Side-chain swaps in a minibinder against a glycosyl transferase family 28 protein

The target was a glycosyl transferase family 28 C-terminal domain-containing protein.

Target sequence: MIFVTVGTDTHQFDRLIKAMDDLVKKKATKEKVVAQIGNSTYEPKNFEYFRFKPYEEVEELTKKSNFVISHAGAGSIMLALENKKPVIVVPRLKKYDEHVNDHQIEITKELEKQGRILGVYDISELKEKINKVEKMKSKSFPKPRIPGIIENFIKSSF

Starting binder: SEEEIAEEIRKALLKALVEYINDEDNGGSSRDLMRWHKRVKRILKERGLDSKETIKVVDSFFDF

The two are predicted to dock like this:
């Protein structure tokens, strides 16, 4: 199973959902697809979808998947990596009215640089990245000191 | 400006996420990110930095 998620952002991510619908229609993947489409307006015709489920159900779908295709939300990415699932990340773009800004590009580039994810910067790359991910192994994450780092930055900057 | 403050906070969040992912000695979870999200918003409110623009950037960053 492939789990596709666009998160819970108020903006649509029809570009990703349409691309996946076309790939499944063309049998570019043999895996079953289940998608969280959130506030997207396009409703896929070739796979199961839902808009919003509780965290625990999204976690269960992630655990059942062979890999995840996700927008560049930190929560969705971390959930996949924590469960040792390969993740393909497609950043939301402001120019398509998918997000308030283009900050998801930077998140995607940085995490890809760290060797943690596969980034898709042109939707036409999606098929190639799906084929590549079948050969990947996921990595586990260490536990953090992160709340202290954020708090210290805020205190020192503001 | 509120936009400048929101951008600085976003940069700090990204730096912290990268450090979190790369810390070999710690285990992490998406539930830790849920706690971070709440803590960041609480700190912003305490500091009077919780503008609508800033909260929107923070919520978008942590999105599941």
């Amino acid at each position: 199973m492939i789990f596709v998620t666009v998160g819970t952002d108020t903006h649509q991510f029809d570009r990703l959902i349409k691309a996946m619908d076309d790939l499944v229609k063309k049998k570019a993947t043999k895996e079953k697809v289940v998608a969280q489409i959130g506030n997207s307006t396009y409703e896929p015709k070739n796979f199961e979808y839902f808009r919003f489920k509780p965290y625990e159900e999204v976690e269960e779908l992630t655990k059942k998947s062979n890999f995840v295709i996700s927008h560049a939300g930190a929560g969705s990415i971390m959930l996949a990596l924590e469960n040792k699932k390969p993740v393909i990340v497609v950043p939301r773009l402001k120019k398509y009215d998918e997000h308030v800004n283009d900050h998801q590009i930077e998140i995607t580039k940085e995490l890809e640089k760290q060797g943690r994810i596969l980034g898709v910067y042109d939707i036409s790359e999606l098929k190639e990245k799906i084929n590549k991910v079948e050969k990947m192994k996921s990595k586990s994450f260490p536990k953090p000191r992160i709340p202290g780092i954020i708090e210290n930055f805020i205190k020192s900057s503001f | 400006s509120e936009e400048e403050i929101a951008e600085e906070i976003r940069k700090a969040l990204l730096k912290a996420l990268v450090e979190y992912i790369n810390d070999e000695d710690n285990g992490g979870s998406s539930r830790d990110l849920m706690r971070w999200h709440k803590r960041v918003k609480r700190i912003l409110k305490e500091r009077g930095l919780d503008s609508k623009e800033t909260i929107k950037v923070v919520d978008s960053f942590f999105d599941f």

All structures and outcomes here were computed by a structure prediction model, not measured.

The first candidate carried E8R and D23H. Binder Glu8 had rested on target Phe158, and binder Asp23 had grazed target Pro142, Lys143 and Arg145. The swaps left a predicted binder as good as the start, which remained the running best. Both new side chains only skimmed the target, suggesting that neither position bore much load.

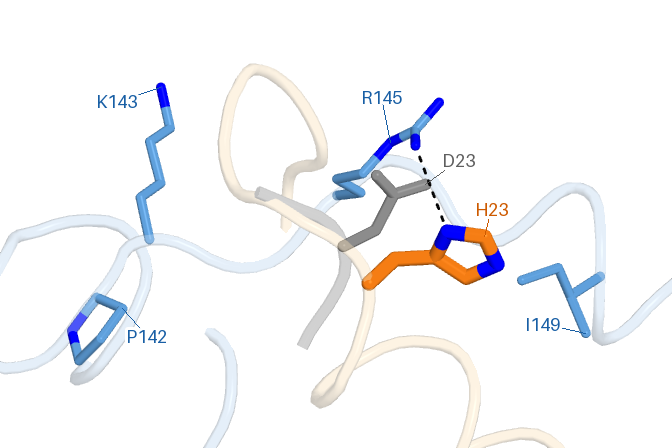
D23H beside target Pro142, Lys143 and Arg145, with the old side chain gray, the new one orange and the target's residues blue. Dashes in these pictures mark polar contacts in a single prediction; some don't hold up in repeat predictions, and the text doesn't count them.

Next came K56F and F62L. Binder Lys56 had no steady partner, and Phe62 had made a backbone hydrogen bond to target Gly75. The model expected binding to hold, and neither swap was kept. Phe56 reached target His99 and Val100 without evident benefit, while Leu62 preserved the bond, which needs no particular side chain.

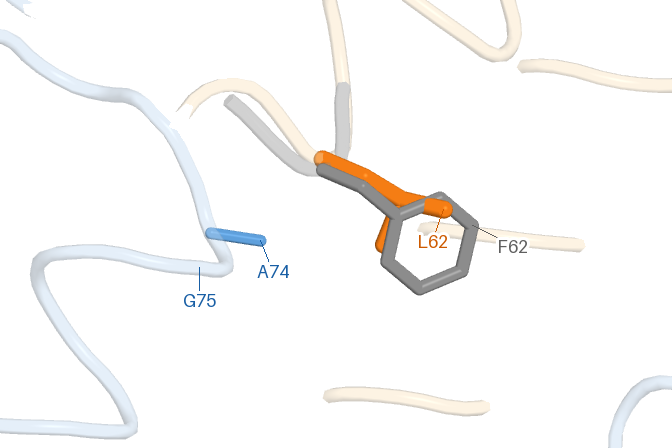
F62L with target Ala74 and Gly75.

I9L, R10I, R31N and R47M were tried together. In binder order, the old residues had brushed target Phe158, bonded to His103 and Glu106, met Tyr55 and Glu56, and leaned on Lys155. Predicted engagement persisted unchanged, so the start stayed. Two salt bridges vanished, while binder Leu9 and Met47 found target Ile154, so nonpolar gains may have offset polar losses.

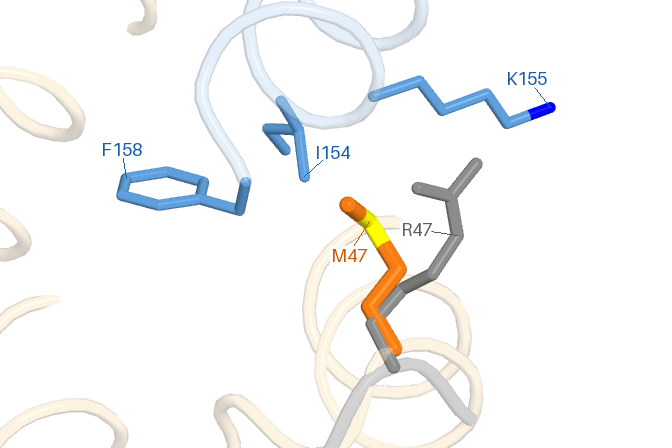
R47M with target Ile154, Lys155 and Phe158.

Another candidate paired Y20I with S60D. Binder Tyr20 had lain against target Met78, Pro144 and Ile146, and Ser60 had just reached target Asp9 and His99. Predicted binding improved, making this the running best. Ile20 settled against target Phe141 and Ile146, and Asp60 against His99, despite the like charge of nearby Asp9. A compact hydrophobe may have suited that greasy patch, but neither swap was tested alone.

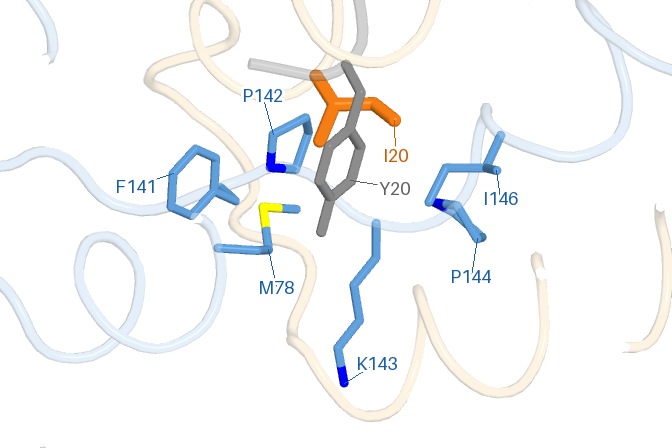
Y20I with target Met78, Phe141, Pro144 and Ile146.

E19D, R39Y, L49D and F64S followed. Binder Glu19 and Arg39 had formed salt bridges with target Arg145 and Glu151, binder Leu49 had touched target Phe158, and binder Phe64 had sat on target Tyr55 and Gly75. Modeling suggested that the binder retained its affinity, and the swaps were dropped. The first three positions lost steady contact, so those interactions looked dispensable. Ser64 gave up Tyr55 but kept a backbone hydrogen bond to target Ser76.

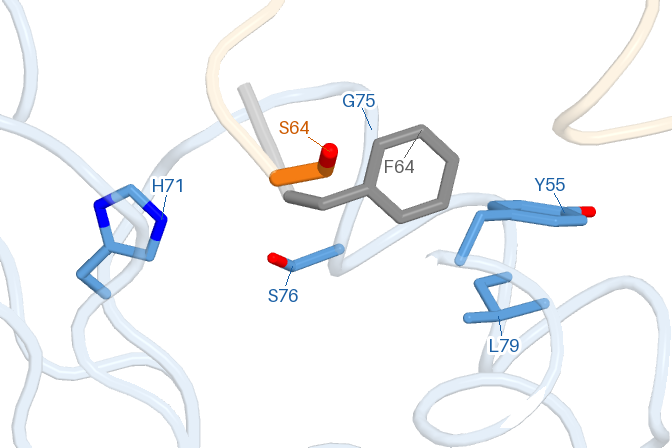
F64S with target Tyr55, Gly75 and Ser76.

The next set was R10K, N22D, L49Y and F64R. Binder Arg10 had contacted target His103 and Glu106, Asn22 had hydrogen-bonded to target Gln114, and Leu49 and Phe64 had covered target Phe158 and Tyr55, respectively. Carrying these, the binder was predicted to be far weaker than the running best. The model could not place it reliably, leaving no contacts to explain the drop.

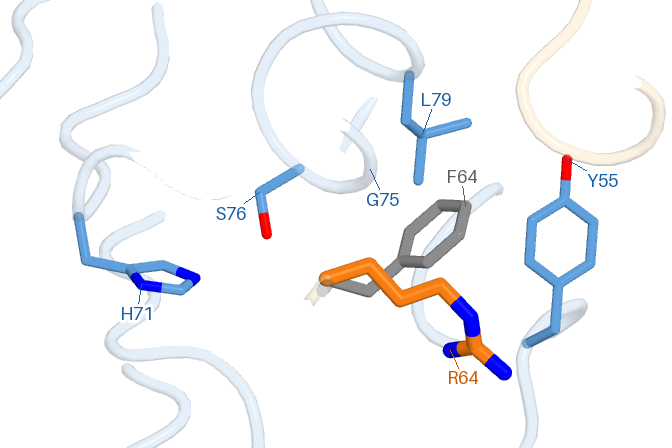
F64R with target Tyr55, Gly75 and Ser76.

D63E and F64L altered the binder's tail. Asp63 had hydrogen-bonded to target Thr8 and the backbone of Asp9, while Phe64 had lain on target Tyr55 and Gly75. The pair left a weaker predicted binder and was discarded. Its placement was uncertain, so blame could not be assigned to either swap.

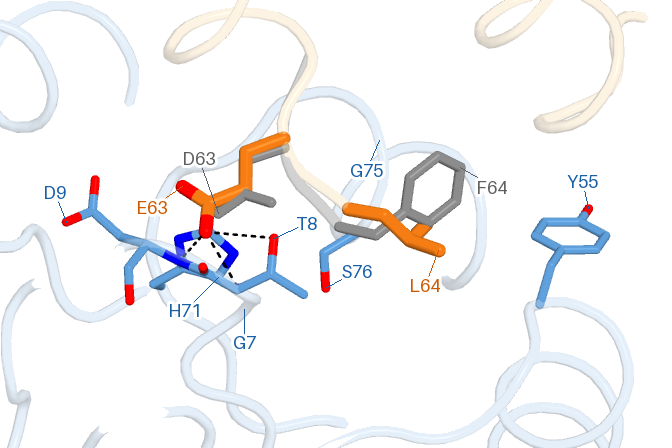
D63E and F64L with target Thr8, Asp9, Tyr55 and Gly75.

Then came I9F, N26K, L33E and F64Y. In binder order, the old residues had grazed target Phe153, held Pro142 and Lys143, pressed on Met78, and covered Tyr55 and Gly75. The model expected binding to fall, so the running best stood. Binder Phe9 and Tyr64 made contacts, but Lys26 let go, and Glu33 lay against target Met78 near Glu82. An acid on a nonpolar surface beside another acid was a plausible cost, especially as binder Ser30 lost a hydrogen bond to Glu82.

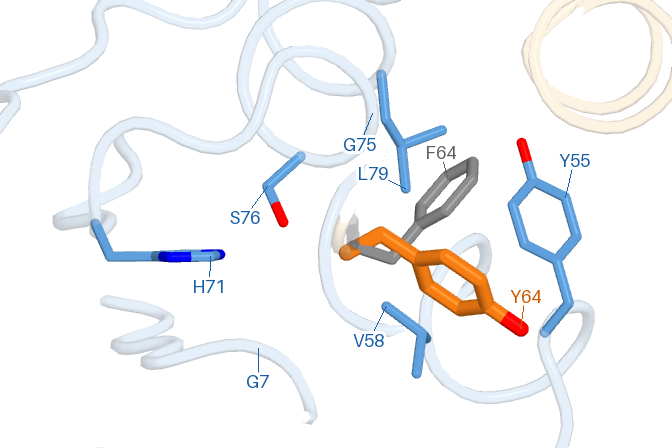
F64Y with target Tyr55, Gly75 and Ser76.

G27I was paired with M34L. Binder Gly27 had made backbone bonds to target Phe141 and Lys143, and binder Met34 had touched target Tyr55. Modeled engagement stayed level, and neither was adopted. Ile27 kept the Phe141 bond and Leu34 still met Tyr55, perhaps preserving enough of the fit.

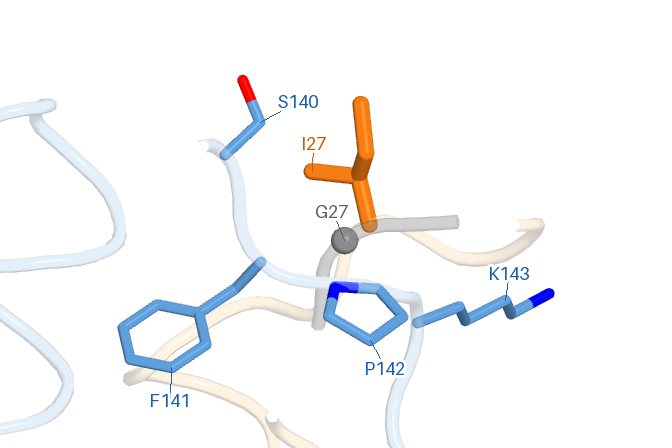
G27I with target Phe141, Pro142 and Lys143.

E19D returned alongside N26E. Binder Glu19 had paired with target Arg145, and Asn26 had contacted target Pro142 and Lys143. Predicted binding remained comparable, leaving the running best in place. Both new residues lacked steady partners, which suggested that this stretch of the target was an optional grip.

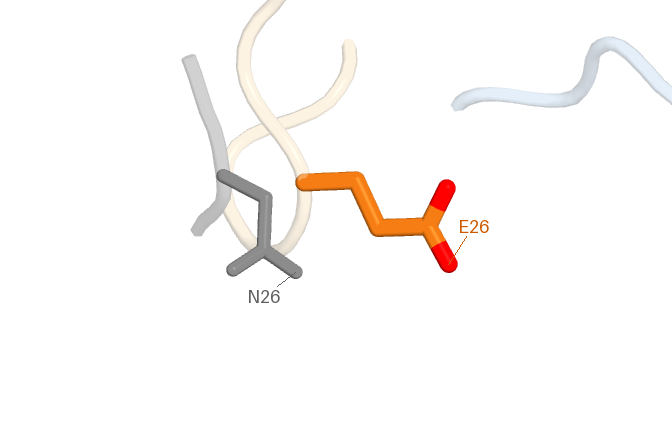
N26E, with the old binder laid onto the new pose and no target residue close enough to draw.

L14I, L49M and D60K were combined next. Binder Leu14 had nestled against target Glu106, Ile107 and Glu110, Leu49 against target Phe158, and Asp60 against target His99, near Asp9. Modeling suggested that the binder lost affinity, and the set was rejected. No dependable arrangement emerged. Isoleucine's branching close to the backbone may have spoiled the fit at 14, but that was only a guess.

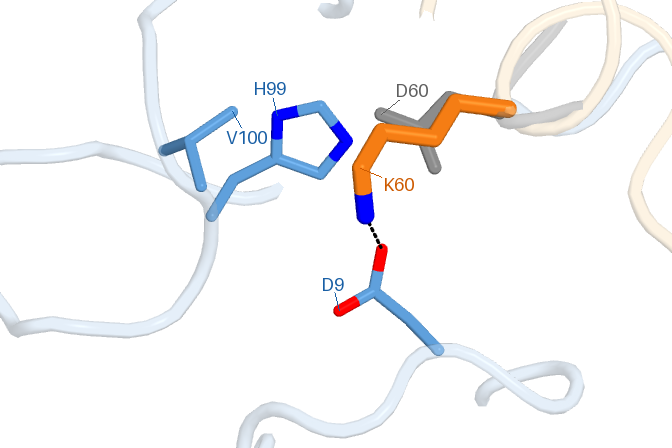
D60K with target Asp9, His99 and Val100.

R47K and L49I followed. Binder Arg47 had lain along target Ile154 and the like-charged Lys155, and binder Leu49 on target Phe158. With these, the binder was predicted to be no different from the running best, which stayed. Lys47 hydrogen-bonded to the target backbone at Lys155 and Phe158, and Ile49 kept its partner, as might be expected of conservative swaps.

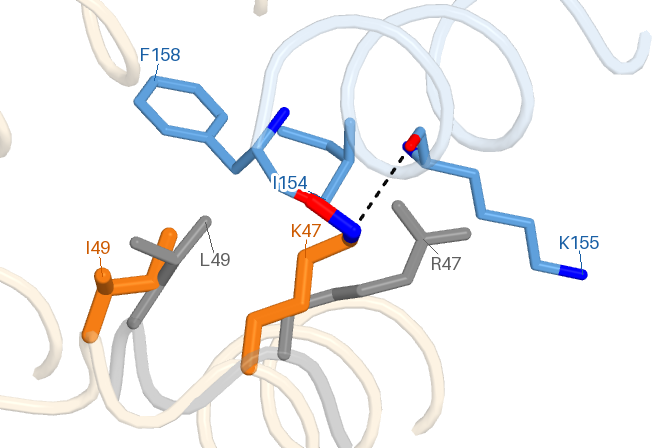
R47K and L49I with target Ile154, Lys155 and Phe158.

Another candidate carried G28P, S30V and D63E. Binder Gly28 had bonded to the backbone of target Phe141 and Pro142, Ser30 had hydrogen-bonded to target Tyr55 and Glu82, and Asp63 had gripped target Thr8 and Asp9. These left a stronger predicted binder, the new running best. Pro28 traded its bonds for light contacts around target Leu81. Val30 fitted among target Tyr55, Met78, Leu79 and Glu82, a largely nonpolar site that plausibly favored valine. Glu63 kept its grip and added a backbone bond to target Ala74. Since D63E had also appeared in a weaker candidate, its effect was unclear.

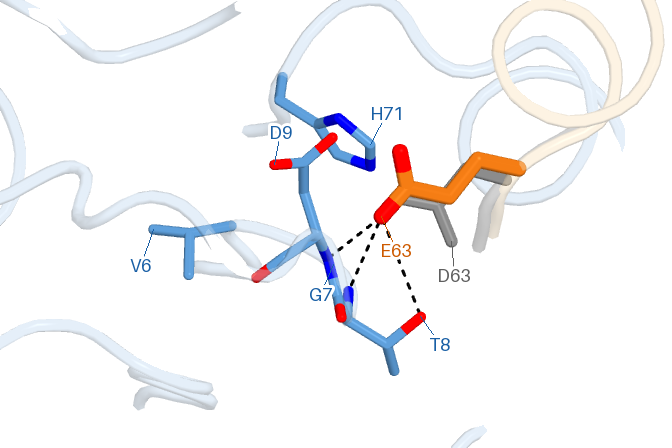
D63E with target Thr8, Asp9 and His71.

E2D came with R10F. Binder Glu2 had no steady contact, while Arg10 had rested on target His103 and formed a salt bridge with Glu106. The model expected binding to rise sharply, and both swaps joined the running best. Asp2 remained free, whereas Phe10 spread across target His103, Glu106 and Ile107, and binder Glu7 and Val57 also engaged His103. The ring was the likelier cause, perhaps covering this surface better than arginine or the earlier isoleucine and lysine.

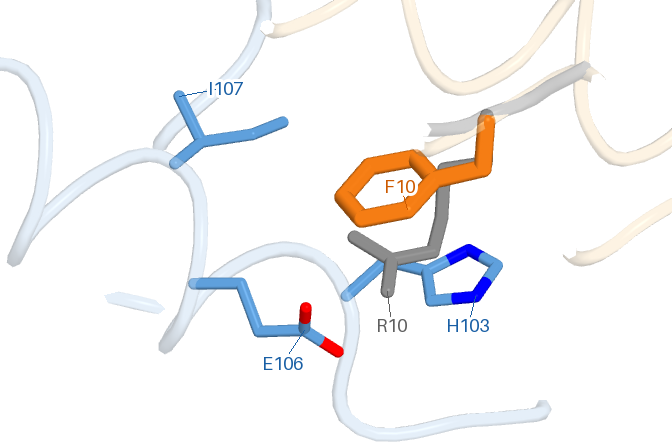
R10F with target His103, Glu106 and Ile107, the old binder laid onto the new pose.

V18L, P28D, L33F and F62L were tried next. In binder order, the old residues had met target Glu110 and Gln114, Met78 and Leu81, Ala74 and Met78, and, lightly, Ala74 and Gly75. Predicted engagement waned steeply, and none was kept. Binder Leu18 lost Gln114, Asp28 hovered near target Glu82, and Phe33 touched more residues than leucine had. Charge repulsion or crowding could have contributed, though the contacts did not settle it.

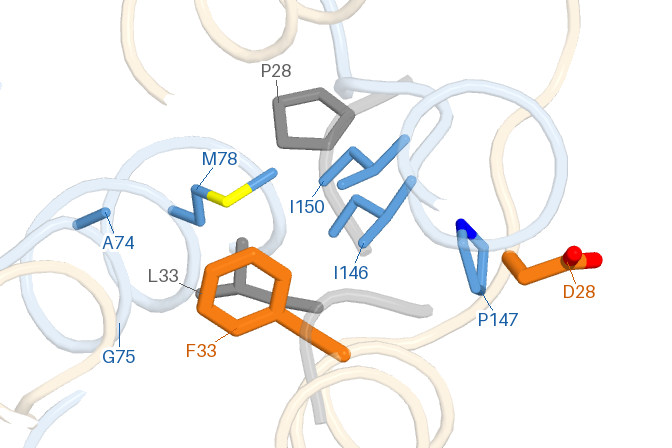
P28D and L33F with target Ala74, Met78 and Ile146, the old binder laid onto the new pose.

Then came F10M, L14P, K56R and F62R. Binder Phe10 and Leu14 had together covered target His103, Glu106, Ile107 and Glu110, Lys56 had touched target Val100, and Phe62 had skimmed target Ala74 and Gly75. Predicted binding deteriorated greatly, so the running best stood. The model found no trustworthy placement. Proline in the middle of the binder's first helix was an obvious suspect, as was losing the ring at 10.

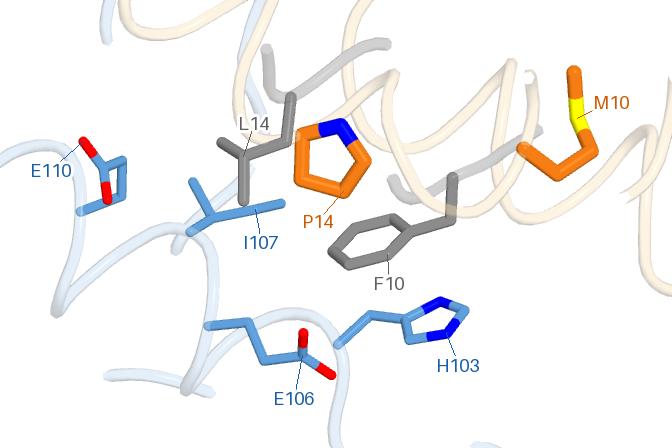
L14P and F10M with target His103, Glu106, Ile107 and Glu110, the variant laid onto the earlier design's pose.

L14R was paired with I21D. Binder Leu14 had sat on target Glu106, Ile107 and Glu110, and binder Ile21 on target Met78 and Arg116. Modeling suggested a large loss of affinity, and both were discarded. Arg14 formed a salt bridge with target Glu106, and Asp21 left its site for one with target Arg145, while the binder lost its hold on target Gln114. The new charge pairs apparently could not replace snug hydrophobic contact.

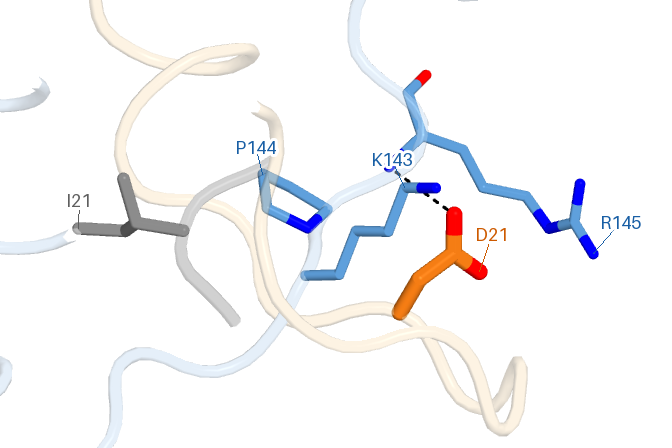
I21D with target Lys143, Pro144 and Arg145, the old binder laid onto the new pose.

K15P, E24P, W36F and E63K were made together. Binder Lys15, Glu24 and Trp36 had no steady partners, while Glu63 had hydrogen-bonded to target Thr8 but sat near the acidic Asp9. Carrying these, the binder was predicted to be stronger and became the running best. Lys63 formed a salt bridge with target Asp9 and backbone bonds to Ala74, Gly75 and Ser76. Pro24 met target Pro144, while Pro15 and Phe36 stayed free. Turning repulsion into attraction was a likely help, though it was not isolated.

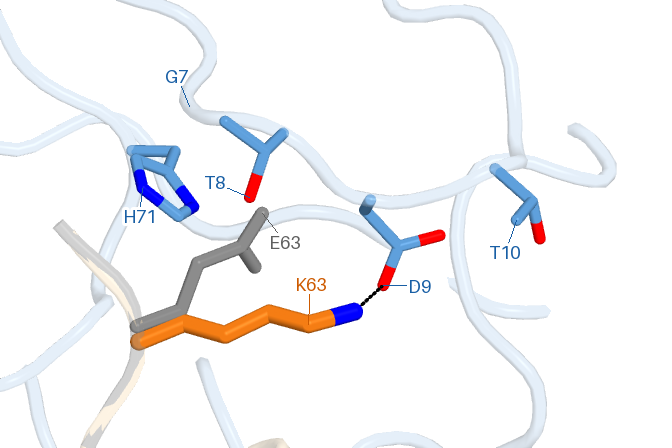
E63K with target Thr8, Asp9 and His71.

That candidate was the overall best, predicted to bind far better than the start, with a confidently modeled interface. It carried E2D, R10F, K15P, Y20I, E24P, G28P, S30V, W36F, S60D and D63K.

Final binder: SDEEIAEEIFKALLPALVEIINDPDNGPSVRDLMRFHKRVKRILKERGLDSKETIKVVDDFFKF

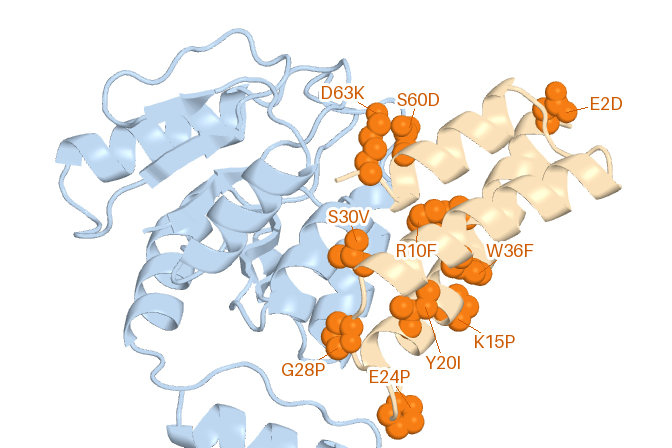
The final complex, with the target pale blue, the binder pale orange and side chains that differ from the start as orange spheres.

The predictions favored a mostly hydrophobic grip: an aromatic ring at binder position 10 and leucine at 14 over target His103, Glu106 and Ile107, and aliphatic residues at binder 17, 20, 21, 30 and 33 around target Ala74, Met78, Leu79 and Leu111. They also favored a binder tail whose backbone bonded to target Ala74 through Ser76, with Phe61 against target Ile107 and a positive charge at 63 facing target Asp9. Salt bridges from binder 19, 31 and 39 looked expendable. The things to avoid, judging from grouped swaps, were replacing binder Leu14, placing acids at 21, 28 or 33, and enlarging Leu33.